A minibinder against the PaaJ subunit of phenylacetate-CoA oxygenase

The target is the PaaJ subunit of bacterial phenylacetate-CoA oxygenase.

Target sequence: MNNLLKILTQIPDPEIPVINIVELGIVRDAKMISETEVEIIITPTYSACPAMFNIEEDIIKLFKEKGISAKVVTKMFPIWTTDWMTDEAREKLRAYGIVPPEKGADENHLHIPKKCPRCGSENTTQISRFGSTLCKASYQCQDCLEPFDYFKCH

Starting binder sequence: MSRELRELIEEARRALRNVDYESRRDWRRIERLLEDILRELRRGNYSRDIIDMVRMALRMFDEVDEYLKEDELNRRIIDDIYMVLDRIQ

All structures and binding changes described here are computational predictions, not experimental observations.

1. Y67K and R76D alter the starting binder's loop residue Tyr67, which grazes target Met76, and its helix 4 residue Arg76, which hydrogen-bonds to target His154. According to the prediction, the pair makes the binder far worse at holding the target. No reliable pose emerges, so the loss of the histidine contact is only a possible cause. The starting design remains the running best.

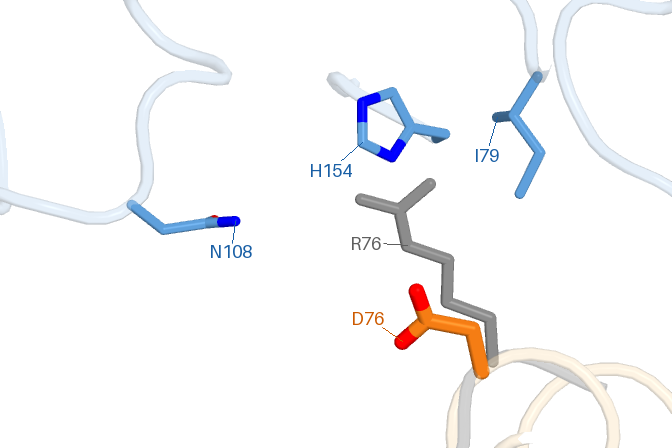
R76D overlaid on the earlier pose, with the old side chain gray, the new one orange, and target Ile79, Asn108 and His154 blue. Each close-up shows one of several predicted models, with close polar atoms joined by dashes; a bond that most other predictions lack is treated as absent in the text.

2. R55K and M56V fall in binder helix 3. Arg55 rests on target Phe53, while Met56 nestles among target Ala48, Cys49, Met52, Phe53, Thr74 and Met76. Calculations indicate that the substitutions strongly disfavor complex formation, and they are dropped. The binder cannot be placed with confidence, but a short, branched valine plausibly fails to fill the space methionine occupies.

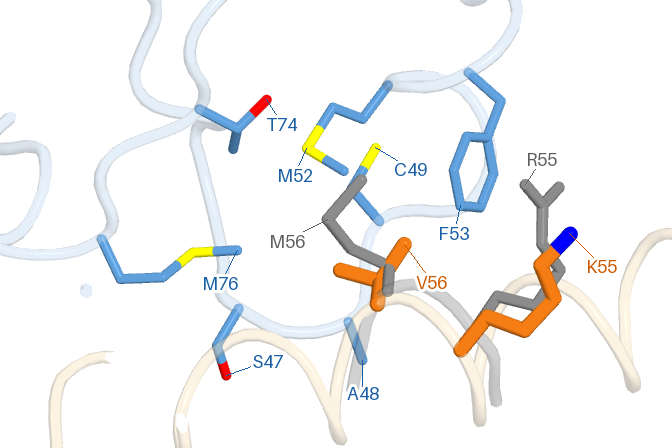
M56V and R55K with target Ser47, Ala48, Cys49, Met52, Phe53, Thr74 and Met76.

3. M56F replaces the same methionine, and D80A removes a helix 4 carboxylate that hydrogen-bonds to target Ser47. Built from the running best, this variant is predicted to be the weaker binder and is set aside. Its pose is uncertain; a rigid ring at 56, the missing hydrogen bond, or both could be responsible.

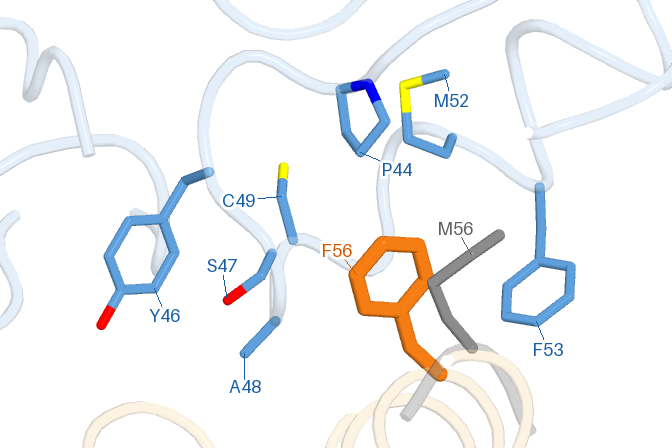
M56F amid target residues including Ala48, Cys49, Met52 and Phe53.

4. D49V and A57E change helix 3, where Asp49 brushes target Pro50 and Ala57 brushes target Ser47 and Ala48. The prediction has the binder holding the target better, and this design becomes the running best. Val49 stays peripheral, but the binder's new Glu57 hydrogen-bonds to target Ser47 and the Ala48 backbone. Binder Asp80 also engages that serine more fully, although binder Arg48 loses its salt bridge to the target's own Glu57. Closer contact with the serine's loop may explain the gain, though neither substitution is tested alone.

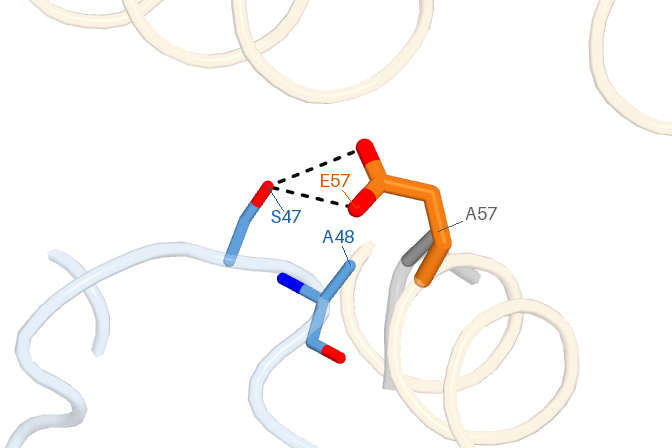
A57E beside target Ser47 and Ala48.

5. M56F and M83F exchange binder methionines for rings, one lying against the target patch around Met52 and Phe53, the other reaching from helix 4 to target Phe130 and Leu134. Complex formation is computed to be strongly disfavored, and the running best stands. No trustworthy pose results. A second setback involving Phe56 suggests that the site needs a flexible side chain, although Phe83 may contribute.

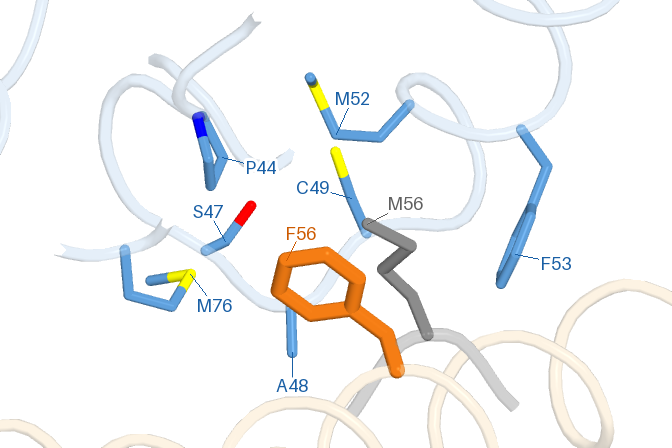
M56F with target Pro44, Ser47, Ala48, Cys49, Met52, Phe53 and Met76.

6. M53W replaces a helix 3 residue touching target Pro50 and Leu134, and I77Y a helix 4 residue touching target Met76. The variant is expected to bind more weakly than the running best and is not kept. Trp53 retains the same partners, while Tyr77 moves to target Ser47. Binder Met60 leaves that serine, and binder Glu57 loses its bond to the target Ala48 backbone, so the larger rings may crowd this loop.

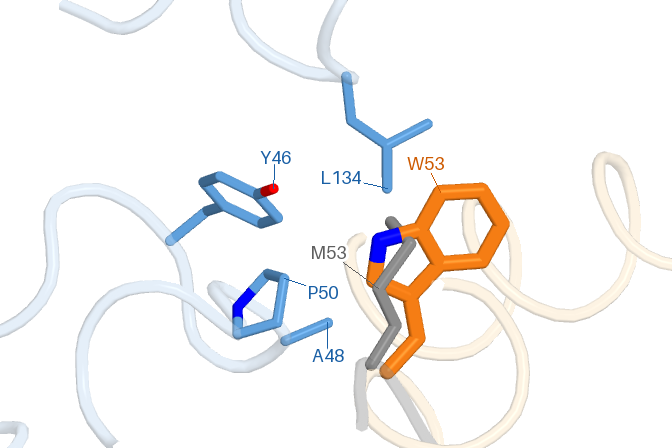
M53W near target Tyr46, Ala48, Pro50 and Leu134.

7. D52T, M56I and D86G come together. In the binder, Asp52 of helix 3 lies against target Pro50 and Phe53, Met56 fills the neighboring nonpolar patch, and Asp86 of helix 4 has no lasting contact. According to the prediction, the binder becomes much worse at holding the target, and all three are discarded. Without a dependable pose the cause is unclear, but isoleucine, like valine, branches near the backbone and may fit poorly at 56.

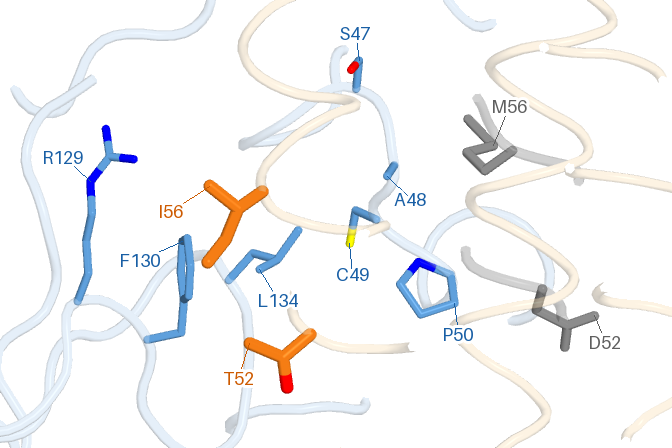
M56I and D52T overlaid on the earlier pose, with target residues including Ala48, Cys49, Pro50 and Leu134.

8. E63Y and R87S alter light contacts: Glu63 in binder helix 3 skims target Thr74, Lys75 and Met76, and Arg87 in helix 4 skims target Leu134. Calculations indicate that the pair disfavors complex formation, so neither is retained. Tyr63 hydrogen-bonds to the target Thr74 backbone, Ser87 remains marginal, and binder Met56 trades target Thr74 for Pro44. The new bond may come at the expense of neighboring packing.

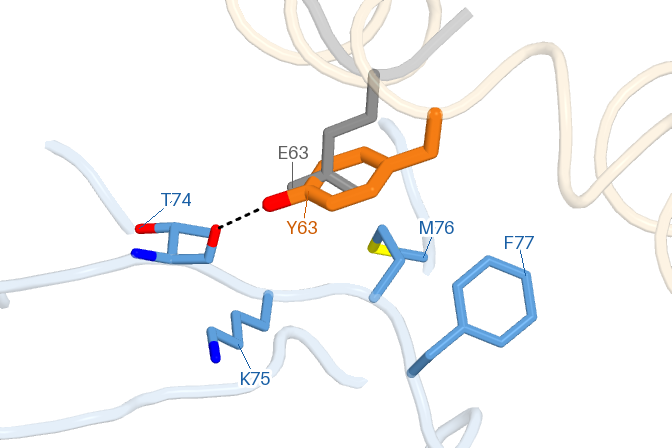
E63Y alongside target Thr74, Lys75, Met76 and Phe77.

9. V49S, E72D and R76Y span binder helices 3 and 4. Val49 and Glu72 only graze target Pro50 and Ile79, respectively, whereas Arg76 leans on target Ile79 and hydrogen-bonds to His154 and the Trp80 backbone. The variant is modelled as the weaker binder, leaving the running best unchanged. Ser49 stays peripheral and Asp72 loses contact. Tyr76 keeps the packing but gives up arginine's hydrogen bonds for the target Ser47 backbone, while binder Glu57 loses its bond to target Ala48. This may be a poor exchange of polar contacts.

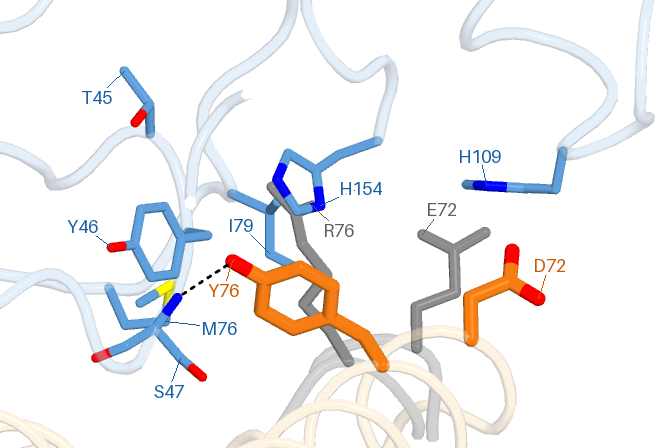
R76Y and E72D with target residues including Ser47, Ile79 and His154.

10. E57L replaces the binder glutamate bonded to target Ser47 and Ala48, and K69G a loop lysine with no stable target contact. The prediction makes this design better at holding the target, and it becomes the running best. Leu57 sits against those same residues, while Gly69 stays off the interface. Leucine may cover the site without the cost of burying a charge, though glycine could also help by relaxing the binder's loop.

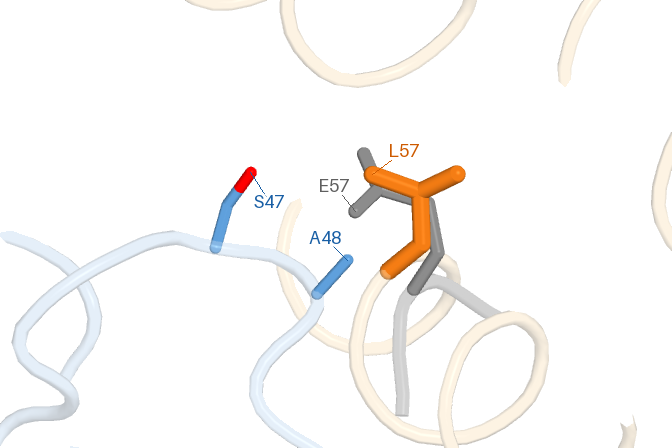
E57L beside target Ser47 and Ala48.

11. A12L lies in binder helix 1, out of contact, while M60F replaces a helix 3 methionine touching target Ser47, Met76 and Phe77. The pair is computed to be roughly neutral toward complex formation and is not carried forward. Leu12 finds no partner, and Phe60 only brushes target Met76. Binder Glu63 loses its hydrogen bonds to the target backbone but gains a salt bridge to target Lys75, so gains and losses may cancel.

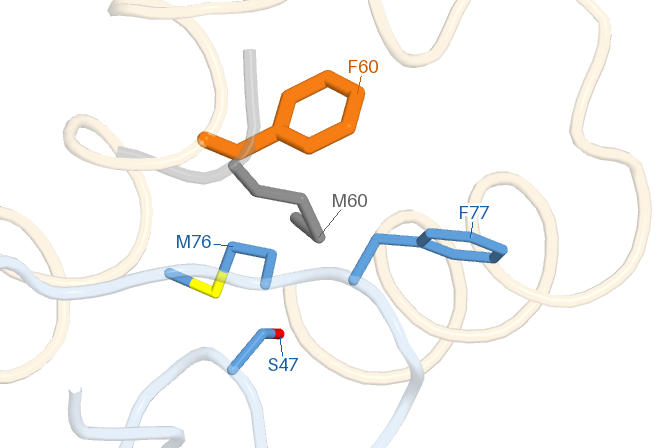
M60F near target Ser47, Met76 and Phe77.

12. V49R, M60F and Y67N change the binder valine skirting target Pro50, the same methionine, and a loop tyrosine now resting on target Phe77. The variant is predicted to be the stronger binder and becomes the running best. Arg49 lies against target Pro50 and forms a salt bridge with Glu15. Phe60 this time settles among target Pro44, Ser47, Thr74, Lys75 and Met76. Asn67 leaves the interface as binder Glu70 takes up target Phe77. Since M60F brought no gain alongside A12L, the benefit probably depends on the salt bridge, the altered loop, or their effect on how the ring sits.

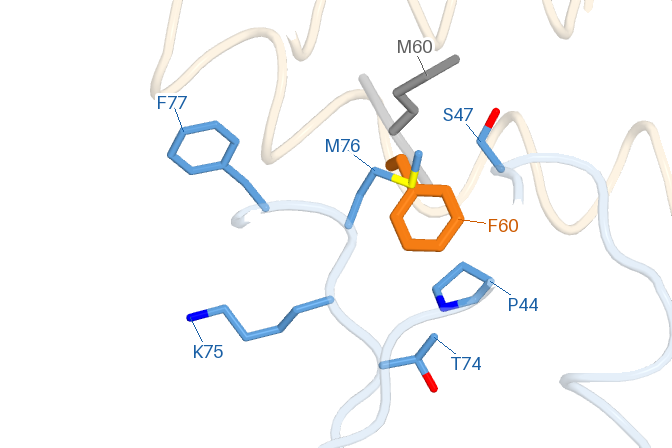
M60F with target Pro44, Ser47, Thr74, Lys75, Met76 and Phe77.

13. R55F and E70I make two charged binder residues nonpolar: Arg55, against target Phe53, and loop residue Glu70, against target Phe77. According to the prediction, the binder holds the target less well, and the pair is dropped. Both new side chains keep their aromatic partners, but binder Asp52 loses target Pro50 and binder Met56 loses target Cys49. The added hydrophobicity apparently offers little here and may disturb the seating of helix 3.

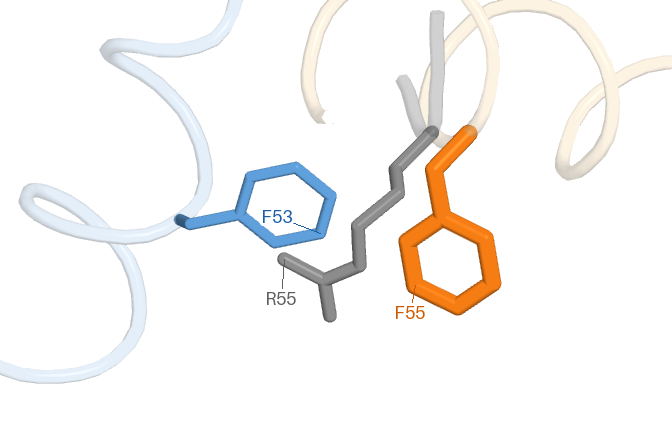
R55F beside target Phe53.

14. R49K, D52E and E72I alter the binder's salt bridge to target Glu15, its aspartate on target Pro50 and Phe53, and its glutamate on target Ile79. Calculations indicate that they strongly disfavor complex formation, and none is kept. Lys49 no longer pairs with target Glu15, Glu52 keeps its partners, and Ile72 moves to target Phe77. Binder Arg55 and Met56 both lose target Phe53. Preserving charge seems insufficient when side-chain length and shape change, although Ile72 may share the responsibility.

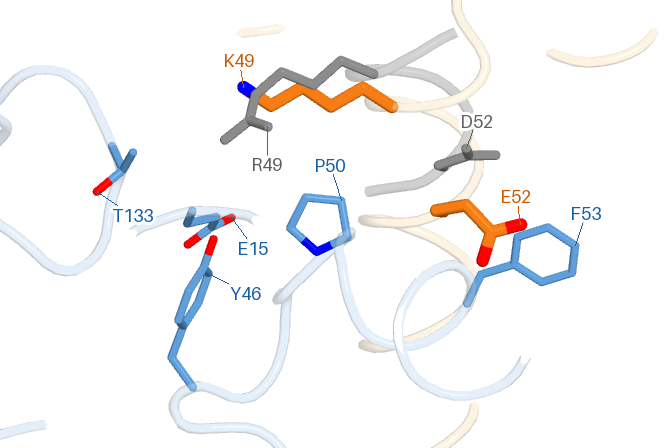
R49K and D52E with target Glu15, Tyr46, Pro50, Phe53 and Thr133.

15. R55Y and D80F put rings in place of binder Arg55, on target Phe53, and binder Asp80, which hydrogen-bonds to the side chain and backbone of target Ser47. The variant is expected to be much the weaker binder and is rejected. The pose shifts: Tyr55 has no steady partner, Phe80 meets target Cys49 and Met76, and binder Arg49 loses its salt bridge. Phenylalanine cannot make aspartate's hydrogen bonds, which likely help keep the binder in register.

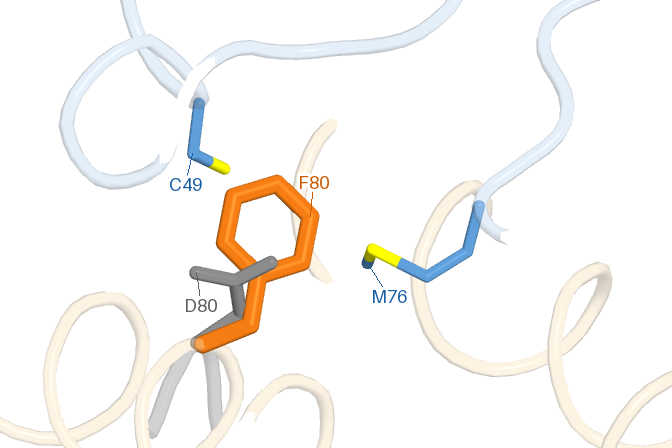
D80F with target Cys49 and Met76, the old binder overlaid on the new pose.

16. R55A trims the binder side chain on target Phe53, and E70K reverses the charge of the one on target Phe77. The prediction leaves the binder about as good at holding the target, and the running best stands. Both new residues keep those contacts, suggesting that neither original charge is essential. Binder Met56 loses target Cys49 here too, so that loss alone does not explain design 13.

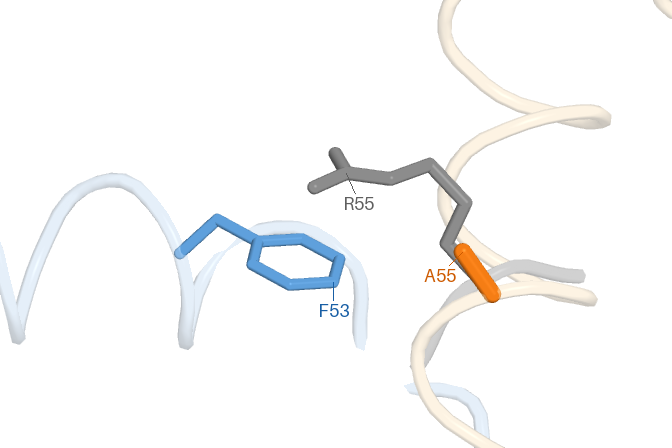
R55A beside target Phe53.

The best design overall is design 12, which carries D49R, A57L, M60F, Y67N and K69G relative to the start and is predicted to bind far better.

Final binder sequence: MSRELRELIEEARRALRNVDYESRRDWRRIERLLEDILRELRRGNYSRRIIDMVRMLLRFFDEVDENLGEDELNRRIIDDIYMVLDRIQ

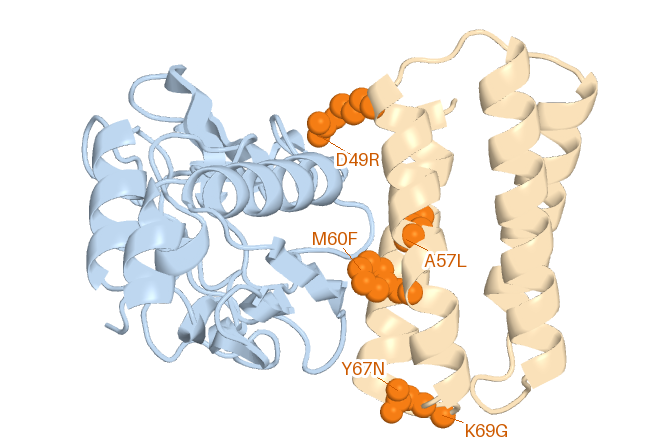
The final complex, with the target pale blue, the binder pale orange, and side chains that differ from the start as orange spheres.

The predictions favor an interface carried by binder helices 3 and 4, with a closely fitted nonpolar center. There, a flexible Met56 meets target Ala48, Cys49, Met52 and Phe53, and Met53 covers target Pro50 and Leu134. Binder Leu57 lies over target Ser47 and Ala48, while the ring of Phe60 spans from that loop to target Thr74, Lys75 and Met76.

Around this center, the predictions favor polar side chains of suitable reach: binder Arg49 for target Glu15, Arg59 for target Glu56, Glu63 for the backbone of target Met76 and Phe77, Arg76 for target His154, and Asp80 for target Ser47. Binder positions 55 and 70 tolerate alanine and lysine, respectively.

Because substitutions always come in groups, the cautions for single positions are inferences. The predictions disfavor designs with branched or aromatic residues at binder position 56, large rings at 53, 55, 63 or 77, or replacements for Asp52, Arg76 or Asp80. They favor nonpolar side chains matched to the available space, with the surrounding hydrogen bonds and the salt bridge to target Glu15 preserved.